Nanobody design against ribosomal RNA small subunit methyltransferase G

The target was bacterial ribosomal RNA small subunit methyltransferase G: MSKPDKREVEKFRSLLNRFGIELSWDQTHKVDIFLDELEEWSKKFNLTGLSSRQSIINELLIDSMMPAPYIPDKGNLLDIGSGAGFPGIPIKICKPGLQCQLMEPNAKKISFLKQVIRLADLEKVDVIKGRIGEEESLLHPEGYDVVTSRGLAPLPQFLTWGAPHLTPGGLIVAFLGSQVEEAMKKSVDVIRKHNLFLFKSIAYSLSGKSSERNLLILKRRGNNT

The starting nanobody, numbered sequentially and not by an antibody scheme, was: QLQLVESGGGLVQAGGSLRLSCTASGSTGAMGWFRQGPGKEREFVAYITSNGGRTYYADSVKGRFTISRDNAKNTLYLQMNSLKSEDTAVYYCAAQRSPTSAKPVWGKGTRVTVSS

Predicted starting complex, target first:
């Protein structure tokens, strides 16, 4: 098990703190378990397409936590196409009161997710084998307060799959690079169909190379619309 | 209100050992030790997770200091062996109020002086 460098941990926590995300020491330990398992399992098969702990932190982990200030502390969350657990596991660590379902069709990734859940002692988290739009019998019939997905599909398709599962006032969280205006234009019909509106649009970049990243959160209107 | 009371500080010769204790008034999240030497900023020494399953150490104390906790007694310990003059500091206990609370509560500190 690799031991975290004190400087790496402080830099990571300090960066998140600028975005209003404060991790306890216990939550930081759960992140270390997750990263350790990612490194260990990546020796055998490709989980993320990334080869180093630092690149996983910079490219996946920090982004995955960015929604945390804008989502509720309790309720049901669905992470569609969870893969190696992004963004579902990082969000769950930040928001331990959420009841999370991680939907993933790949058996090796499911085994990885279950291992992380056990080792990090994550409660109120289930892994659902299936592909959105095909195998939906295990989804919560009353819907979800938060729906997330990262890297699964273009925005219009993600909204098509996810929006039917939102509760009234529920949030759908998308991670985009550039071209937010184009993605929103392509999504006008599905946004209207499901009574969604743009709740938050946050552009940011992390240190080092300047690559623009965008967090997009749409909200389903409540009972009066 | 969570309160922390340190004890065990004192004067010790280089190469010697000392054990610090910190008793919390109730259950806590993670707990740790920090220290502030003369003319220096407060620095991290060690911390331990709420269930005791993982410990973390500053490089300067690794192999010489051991952090532990007894959750039945709400008590944190720091066993300090092979003490050096540069370990001279006021040692502060810190605790987070719960496993999900990031802001620590601090004790008043206990002084450790290592003489040559």
């Amino acid at each position: 098990m690799s031991k975290p460098d004190k400087r790496e941990v402080e830099k990571f926590r300090s960066l998140l703190n600028r975005f209003g995300i404060e991790l306890s020491w216990d939550q930081t330990h759960k992140v270390d378990i997750f990263l350790d398992e990612l490194e260990e399992w990546s020796k055998k098969f490709n989980l993320t397409g990334l080869s180093s702990r630092q690149s996983i932190i910079n490219e996946l982990l920090i982004d995955s936590m960015m929604p945390a200030p804008y989502i509720p502390d309790k309720g049901n969350l669905l992470d569609i196409g969870s893969g190696a657990g992004f963004p579902g596991i990082p969000i769950k660590i930040c928001k331990p009161g959420l009841q999370c379902q991680l939907m993933e069709p790949n058996a090796k990734k499911i085994s990885f997710l279950k291992q992380v859940i056990r080792l990090a002692d994550l409660e109120k988290v289930d892994v659902i084998k299936g592909r959105i739009g095909e195998e939906e019998s295990l989804l919560h019939p009353e819907g979800y307060d938060v729906v997330t997905s990262r890297g699964l599909a273009p925005l219009p398709q993600f909204l098509t799959w996810g929006a039917p599962h939102l509760t009234p006032g529920g949030l759908i969280v998308a991670f985009l690079g550039s071209q937010v205006e184009e993605a929103m234009k392509k999504s006008v019909d599905v946004i209207r169909k499901h009574n969604l509106f743009l709740f938050k649009s946050i552009a940011y970049s992390l240190s080092g190379k300047s690559s623009e990243r965008n967090l997009l959160i749409l909200k389903r209107r409540g009972n009066n619309t | 209100q969570l309160q922390l009371v340190e004890s065990g500080g004192g004067l010790v010769q280089a190469g010697g050992s000392l054990r610090l204790s910190c008793t919390a008034s109730g259950s806590t999240g993670a707990m740790g030790w920090f220290r502030q030497g003369p003319g220096k900023e407060r620095e991290f020494v060690a911390y331990i997770t709420s269930n005791g399953g993982r410990t973390y150490y500053a490089d300067s104390v690794k192999g010489r200091f051991t952090i532990s906790r007894d959750n039945a007694k709400n008590t944190l310990y720091l066993q300090m062996n092979s003490l050096k003059s540069e370990d001279t500091a006021v040692y502060y206990c810190a605790a987070q109020r719960s496993p999900t609370s990031a802001k620590p509560v601090w004790g008043k500190g206990t002084r450790v002086t290592v003489s040559s």

All structures and outcomes here were computed rather than measured, so every statement about binding is a prediction.

The first step changed the binder's serine 50 to glycine, arginine 54 to proline and glutamine 96 to aspartate. Ser50 had hydrogen-bonded to target Asp26, Arg54 had rested on target His29, and Gln96 had lain against target Ser24 and Trp25, bonding to the latter's backbone. Applied to the starting design, the edits were predicted to disfavor binding strongly. The variant could not be placed reliably, perhaps because several contacting side chains were shortened together.

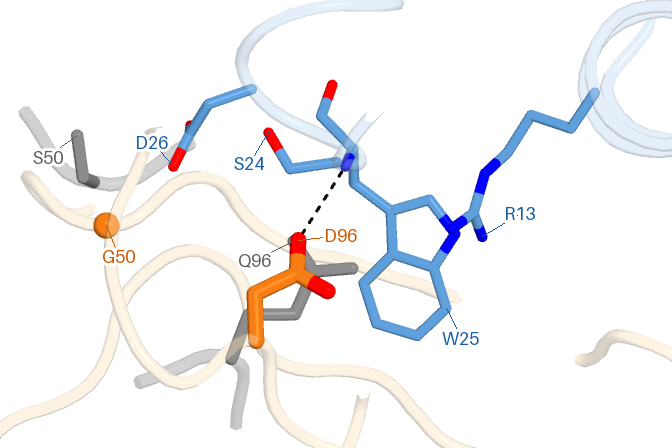
Glutamine 96 to aspartate and serine 50 to glycine, with old side chains gray, new ones orange, and target Arg13, Ser24, Trp25 and Asp26 blue. Dashes in these pictures mark polar contacts in a single prediction; the discussion ignores those that don't recur across predictions.

The second step changed tyrosine 56 to aspartate, threonine 100 to alanine and serine 101 to glutamate. Tyr56 had hydrogen-bonded to target His29 and Asp32, Thr100 had touched target Gln27 and Pro96, and Ser101 had grazed target Ser24. The variant was predicted to perform far worse than the running best, still the starting design. No dependable pose emerged. An aspartate facing target Asp32 may have been repelled, though that edit was not isolated.

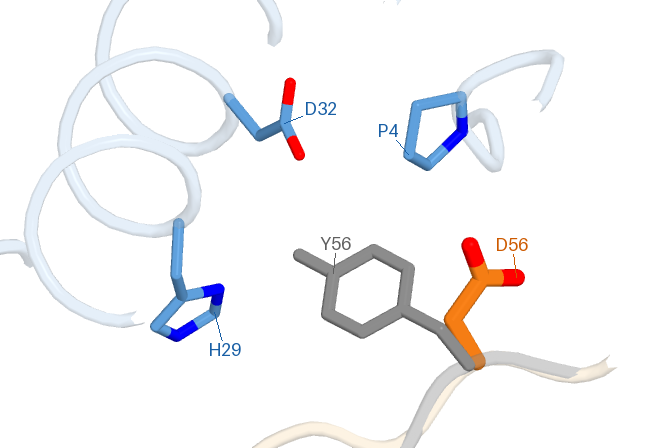
Tyrosine 56 to aspartate, overlaid on the earlier pose, with target Pro4, His29 and Asp32.

The third step changed only arginine 54, which lay against target His29, to tyrosine. Bearing this substitution, the binder was expected to bind much less strongly. Its placement became uncertain, possibly because the loop lost a positive charge near an acidic part of the target.

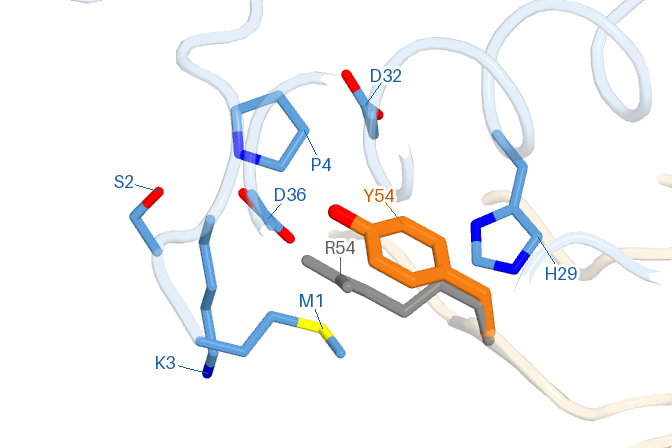
Arginine 54 to tyrosine, overlaid on the earlier pose, with target His29, Asp32 and Asp36.

The fourth step changed proline 104, which had no lasting target contact, to lysine. The variant was dropped, with far worse predicted binding. It had no reliable pose, and the contacts did not explain why, although proline may have helped hold the loop's shape.

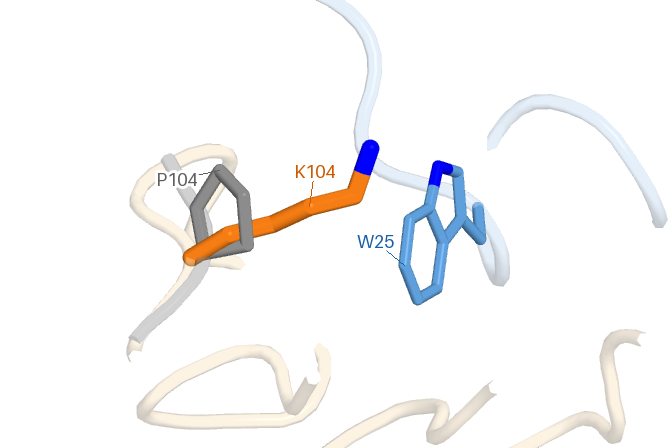
Proline 104 to lysine, overlaid on the earlier pose, with target Trp25.

The fifth step changed threonine 100, which touched target Gln27 and Pro96, to tyrosine. Applied to the running best, the edit favored predicted binding and was carried forward. Tyr100 met the same residues, and its broad ring may have covered them more fully.

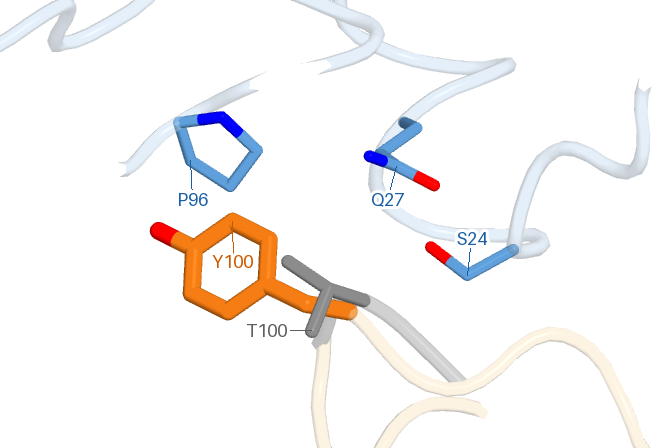
Threonine 100 to tyrosine, with target Ser24, Gln27 and Pro96.

The sixth step changed arginine 54 to tyrosine on this new background, where Arg54 touched target His29 and formed salt bridges with target Asp32 and Asp36. In the predictions, the variant performed far worse than the running best. No trustworthy pose remained, plausibly because neutral tyrosine could not replace those charge pairs.

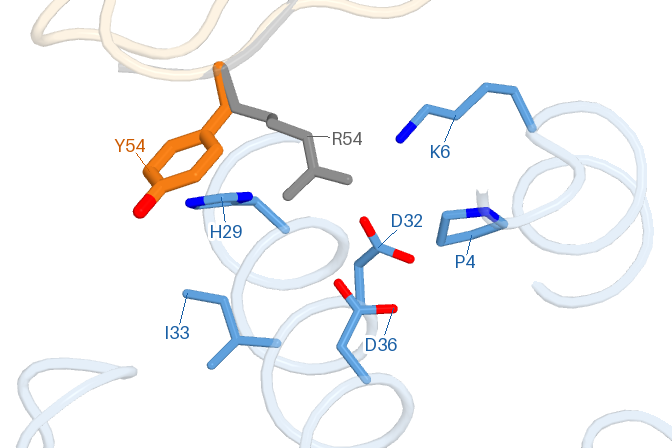
Arginine 54 to tyrosine, overlaid on the earlier pose, with target His29, Asp32, Ile33 and Asp36.

The seventh step combined arginine 54 to tyrosine, threonine 55 to alanine and proline 104 to lysine. Arg54 had held the same contacts, Thr55 had made no steady ones, and Pro104 had brushed target Trp25. With these substitutions, the binder was expected to bind much less strongly. It could not be placed with confidence, consistent with the earlier single edits at positions 54 and 104.

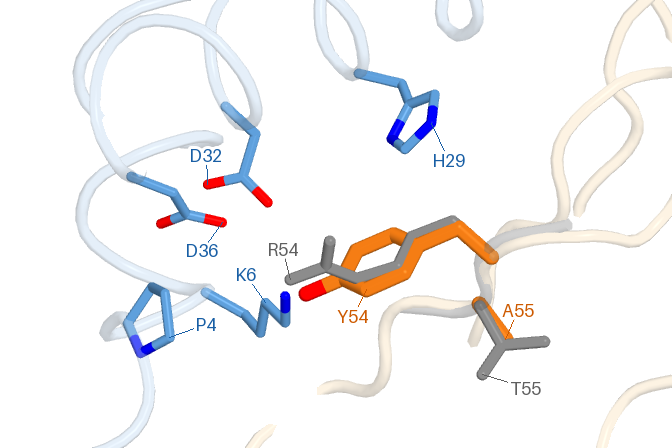
Arginine 54 to tyrosine and threonine 55 to alanine, overlaid on the earlier pose, with target His29, Asp32 and Asp36.

The eighth step changed glycine 53 to arginine, arginine 54 to tyrosine and tyrosine 100 back to threonine. Gly53 had lacked a steady contact, Arg54 had engaged target His29, Asp32 and Asp36, and Tyr100 had covered target Gln27 and Pro96. The variant was kept as the running best, with better predicted binding. Tyr54 lay on target His29 without the salt bridges, Thr100 retained its position's partners, and Arg53 made no lasting contact. Only Arg53 distinguished this design from the third step's, so it appeared to make Tyr54 acceptable. It may have restored the loop's positive charge or altered its shape, but the contacts did not settle this.

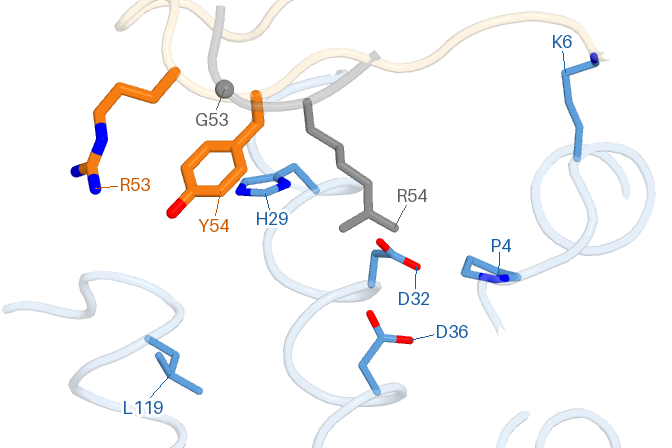
Arginine 54 to tyrosine and glycine 53 to arginine, with target His29, Asp32 and Asp36.

The ninth step changed glutamine 96 to tyrosine. Gln96 had sat against target Ser24 and Trp25 and hydrogen-bonded to the Trp25 backbone. Applied to the running best, the edit strongly disfavored predicted binding. No reliable pose was found, suggesting that a rigid ring did not fit where the slender amide had.

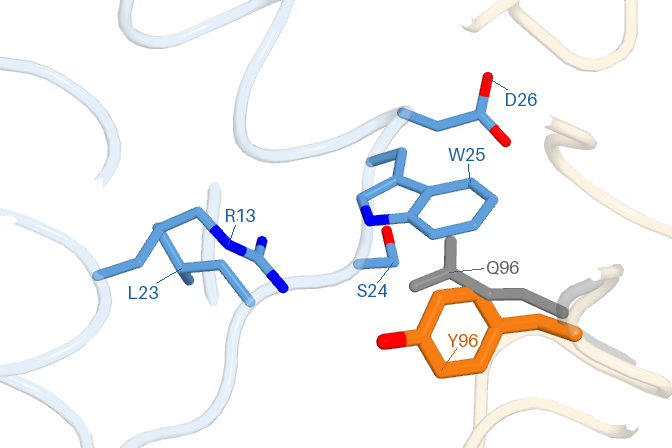
Glutamine 96 to tyrosine, overlaid on the earlier pose, with target Arg13, Ser24 and Trp25.

The tenth step changed alanine 30 to tyrosine, serine 50 to lysine and tyrosine 56 to tryptophan. Ala30 had touched target Trp25 and, like Ser50, hydrogen-bonded to target Asp26, while Tyr56 had bonded to target His29 and Asp32. The variant was computed to perform far worse than the running best. Its placement was uncertain, and the larger side chains may together have crowded the interface.

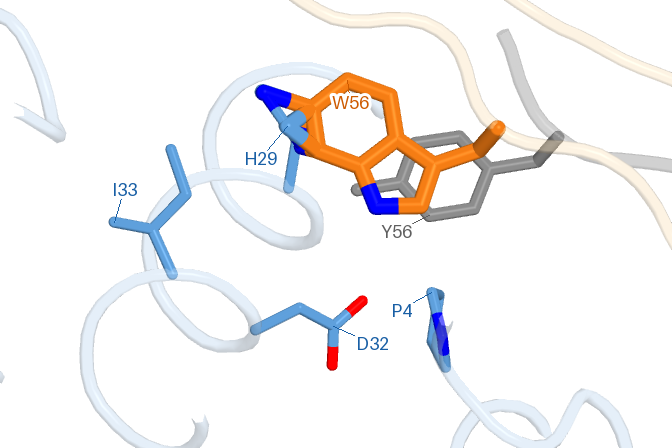
Tyrosine 56 to tryptophan, with target Pro4, His29, Asp32 and Ile33.

The eleventh step changed threonine 28 to proline, alanine 30 to serine and glutamine 96 to glutamate. The binder's Thr28 had made no steady contact, while Ala30 and Gln96 had together held target Ser24, Trp25 and Asp26. Bearing these substitutions, the binder was predicted to bind much less strongly. Pro28 found no partner, Ser30 hydrogen-bonded to target Asp26 but lost the backbone bond, and Glu96 kept the glutamine's contacts. New salt bridges joined Glu96 to target Arg13 and Arg53 to target Asp121, yet binder Phe34 came away from target Trp25. The added charge pairs apparently could not offset a poorer fit around that tryptophan.

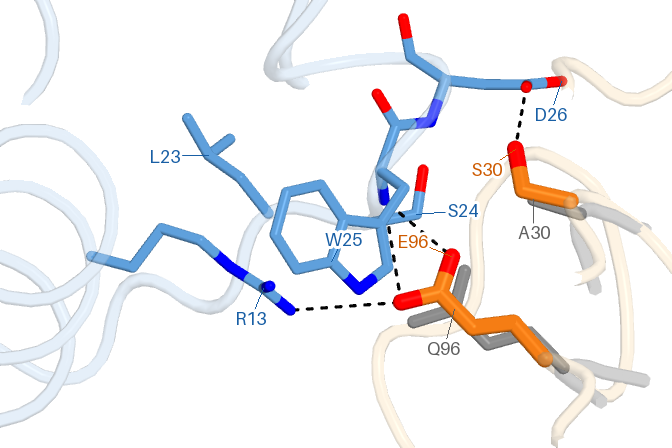
Glutamine 96 to glutamate and alanine 30 to serine, with target Arg13, Ser24, Trp25 and Asp26.

The twelfth step changed serine 50 to glycine. Ser50 had bonded to target Asp26 through both backbone and side chain. The variant was dropped, with worse predicted binding. Gly50 kept only the backbone bond, which pointed to the serine hydroxyl as a useful donor to the carboxylate.

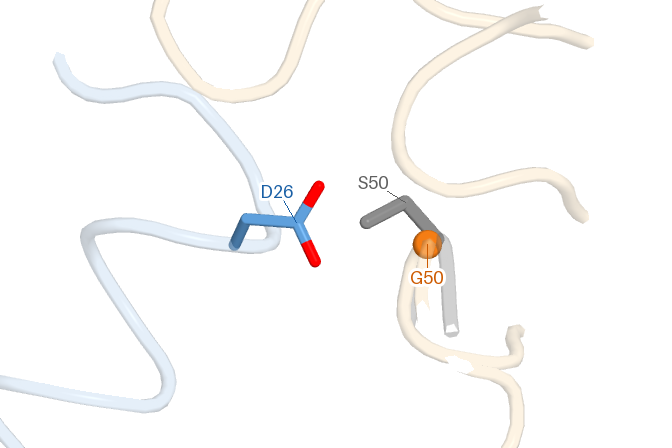
Serine 50 to glycine, with target Asp26.

The thirteenth step changed asparagine 51 to aspartate, threonine 55 to alanine and serine 98 to asparagine, all at positions without steady target contact. Applied to the running best, the edits favored predicted binding and were carried forward. The new residues made no lasting contacts either, but binder Phe44, Tyr47 and Ala94 gained contact with target Glu10, Val9 and Trp25, respectively. The effect was probably an indirect adjustment of fit, and no single edit could be credited.

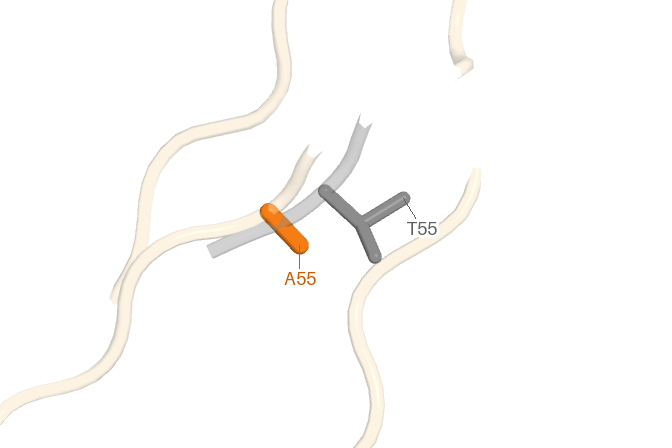
Threonine 55 to alanine, with no target residue near enough to be drawn.

The fourteenth step changed methionine 31 to leucine, tyrosine 47 to phenylalanine and alanine 55 to valine. Met31 had grazed target Trp25, Tyr47 had touched target Val9 and Trp25 and bonded to the latter's backbone, and Ala55 had lacked a partner. The variant was predicted to perform worse than the running best. Phe47 stayed on target Trp25 but lost the hydrogen bond and the Val9 contact, while Leu31 and Val55 added nothing. The missing hydroxyl was a plausible cause, though it was not tested alone.

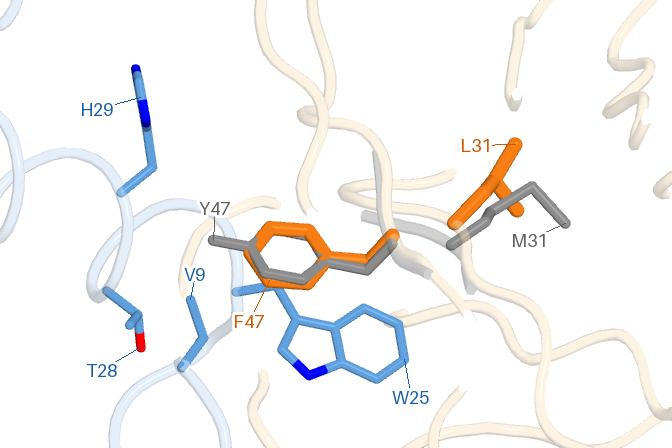
Tyrosine 47 to phenylalanine and methionine 31 to leucine, with target Val9, Trp25, Thr28 and His29.

The fifteenth step changed only alanine 30 to serine. Ala30 had rested on target Trp25, its backbone bonded to target Asp26. With this substitution, the binder was expected to bind much less strongly. Ser30 kept those contacts and added a hydrogen bond to Asp26, but binder Tyr47 lost touch with target Val9. Burying a hydroxyl beside the tryptophan may have been costly, though the contacts did not fully explain so large a loss.

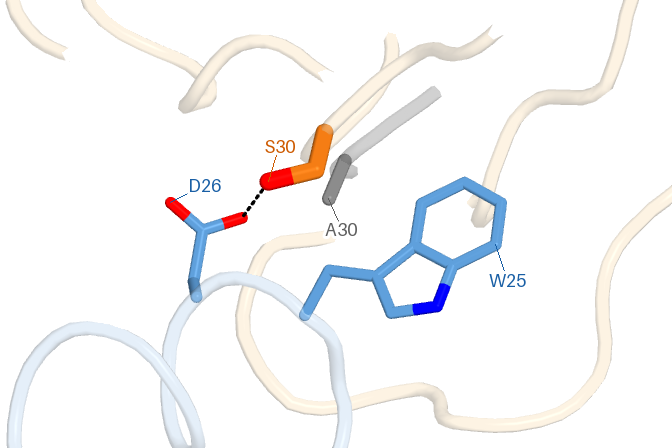
Alanine 30 to serine, with target Trp25 and Asp26.

The sixteenth step changed serine 50 to arginine, tyrosine 54 to threonine and tyrosine 56 to phenylalanine. Ser50 had bonded to target Asp26, Tyr54 had lain on target His29, and Tyr56 had both touched and bonded to target His29 and Asp32. The variant was dropped, with far worse predicted binding. It had no dependable pose, perhaps reflecting crowding at position 50 and lost contacts around target His29.

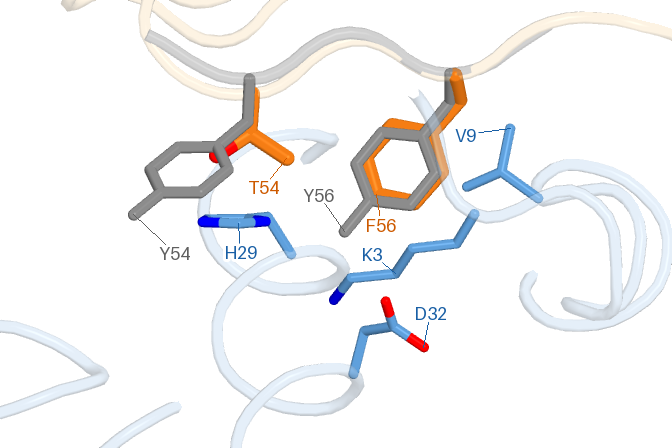
Tyrosine 56 to phenylalanine and tyrosine 54 to threonine, overlaid on the earlier pose, with target His29 and Asp32.

The seventeenth step changed glycine 32 to methionine, tyrosine 54 to threonine and alanine 102 to serine. Gly32 had brushed target Trp25, Tyr54 had met target His29, and Ala102 had touched target Glu22 and Leu23. Applied to the running best, the edits strongly disfavored predicted binding. The variant could not be placed reliably. Methionine may have taken space that target Trp25 needed, but either other edit could have contributed.

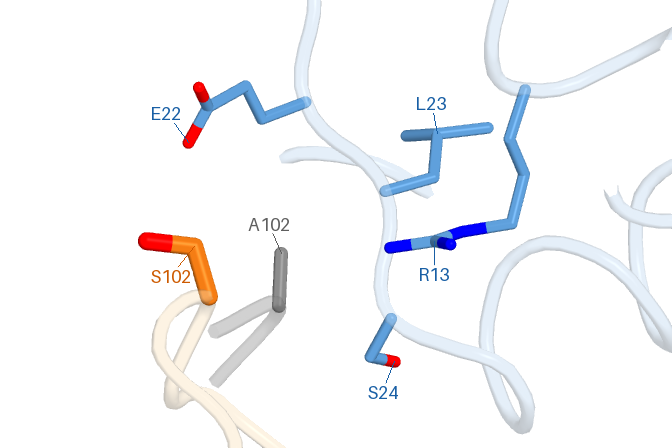
Alanine 102 to serine, overlaid on the earlier pose, with target Arg13, Glu22, Leu23 and Ser24.

The best design overall came from the thirteenth step and differed from the start by Asp51, Arg53, Tyr54, Ala55 and Asn98. It was predicted to bind far better than the start, with a confidently modelled interface. Its sequence was: QLQLVESGGGLVQAGGSLRLSCTASGSTGAMGWFRQGPGKEREFVAYITSDGRYAYYADSVKGRFTISRDNAKNTLYLQMNSLKSEDTAVYYCAAQRNPTSAKPVWGKGTRVTVSS

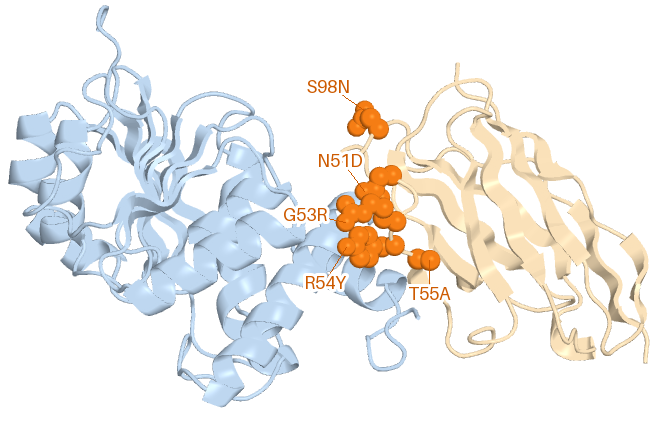
The final complex, with the target pale blue, the binder pale orange and side chains that differ from the start as orange spheres.

The predictions favored a binder that surrounded target Trp25 with aromatic Phe34 and Tyr47, small Ala30 and Ala94, and the neutral amide of Gln96. They also favored hydroxyls at Ser50 for target Asp26 and, on less direct evidence, at Tyr47 for the target Trp25 backbone and Tyr56 for target His29 and Asp32. Binder Thr49 and position 54 covered target His29, with tyrosine at 54 succeeding only alongside Arg53. At the edges, binder Phe44 met target Glu10, while Pro99, Ala102 and either threonine or tyrosine at 100 lined the target stretch from Glu22 to Gln27. The predictions argued against leaving both 53 and 54 without arginine, putting serine at 30, glycine at 50 or a ring at 96, and exchanging Pro104 for lysine. Extra hydrogen bonds and salt bridges brought no predicted gain when nonpolar contacts with target Trp25 or Val9 were lost alongside them.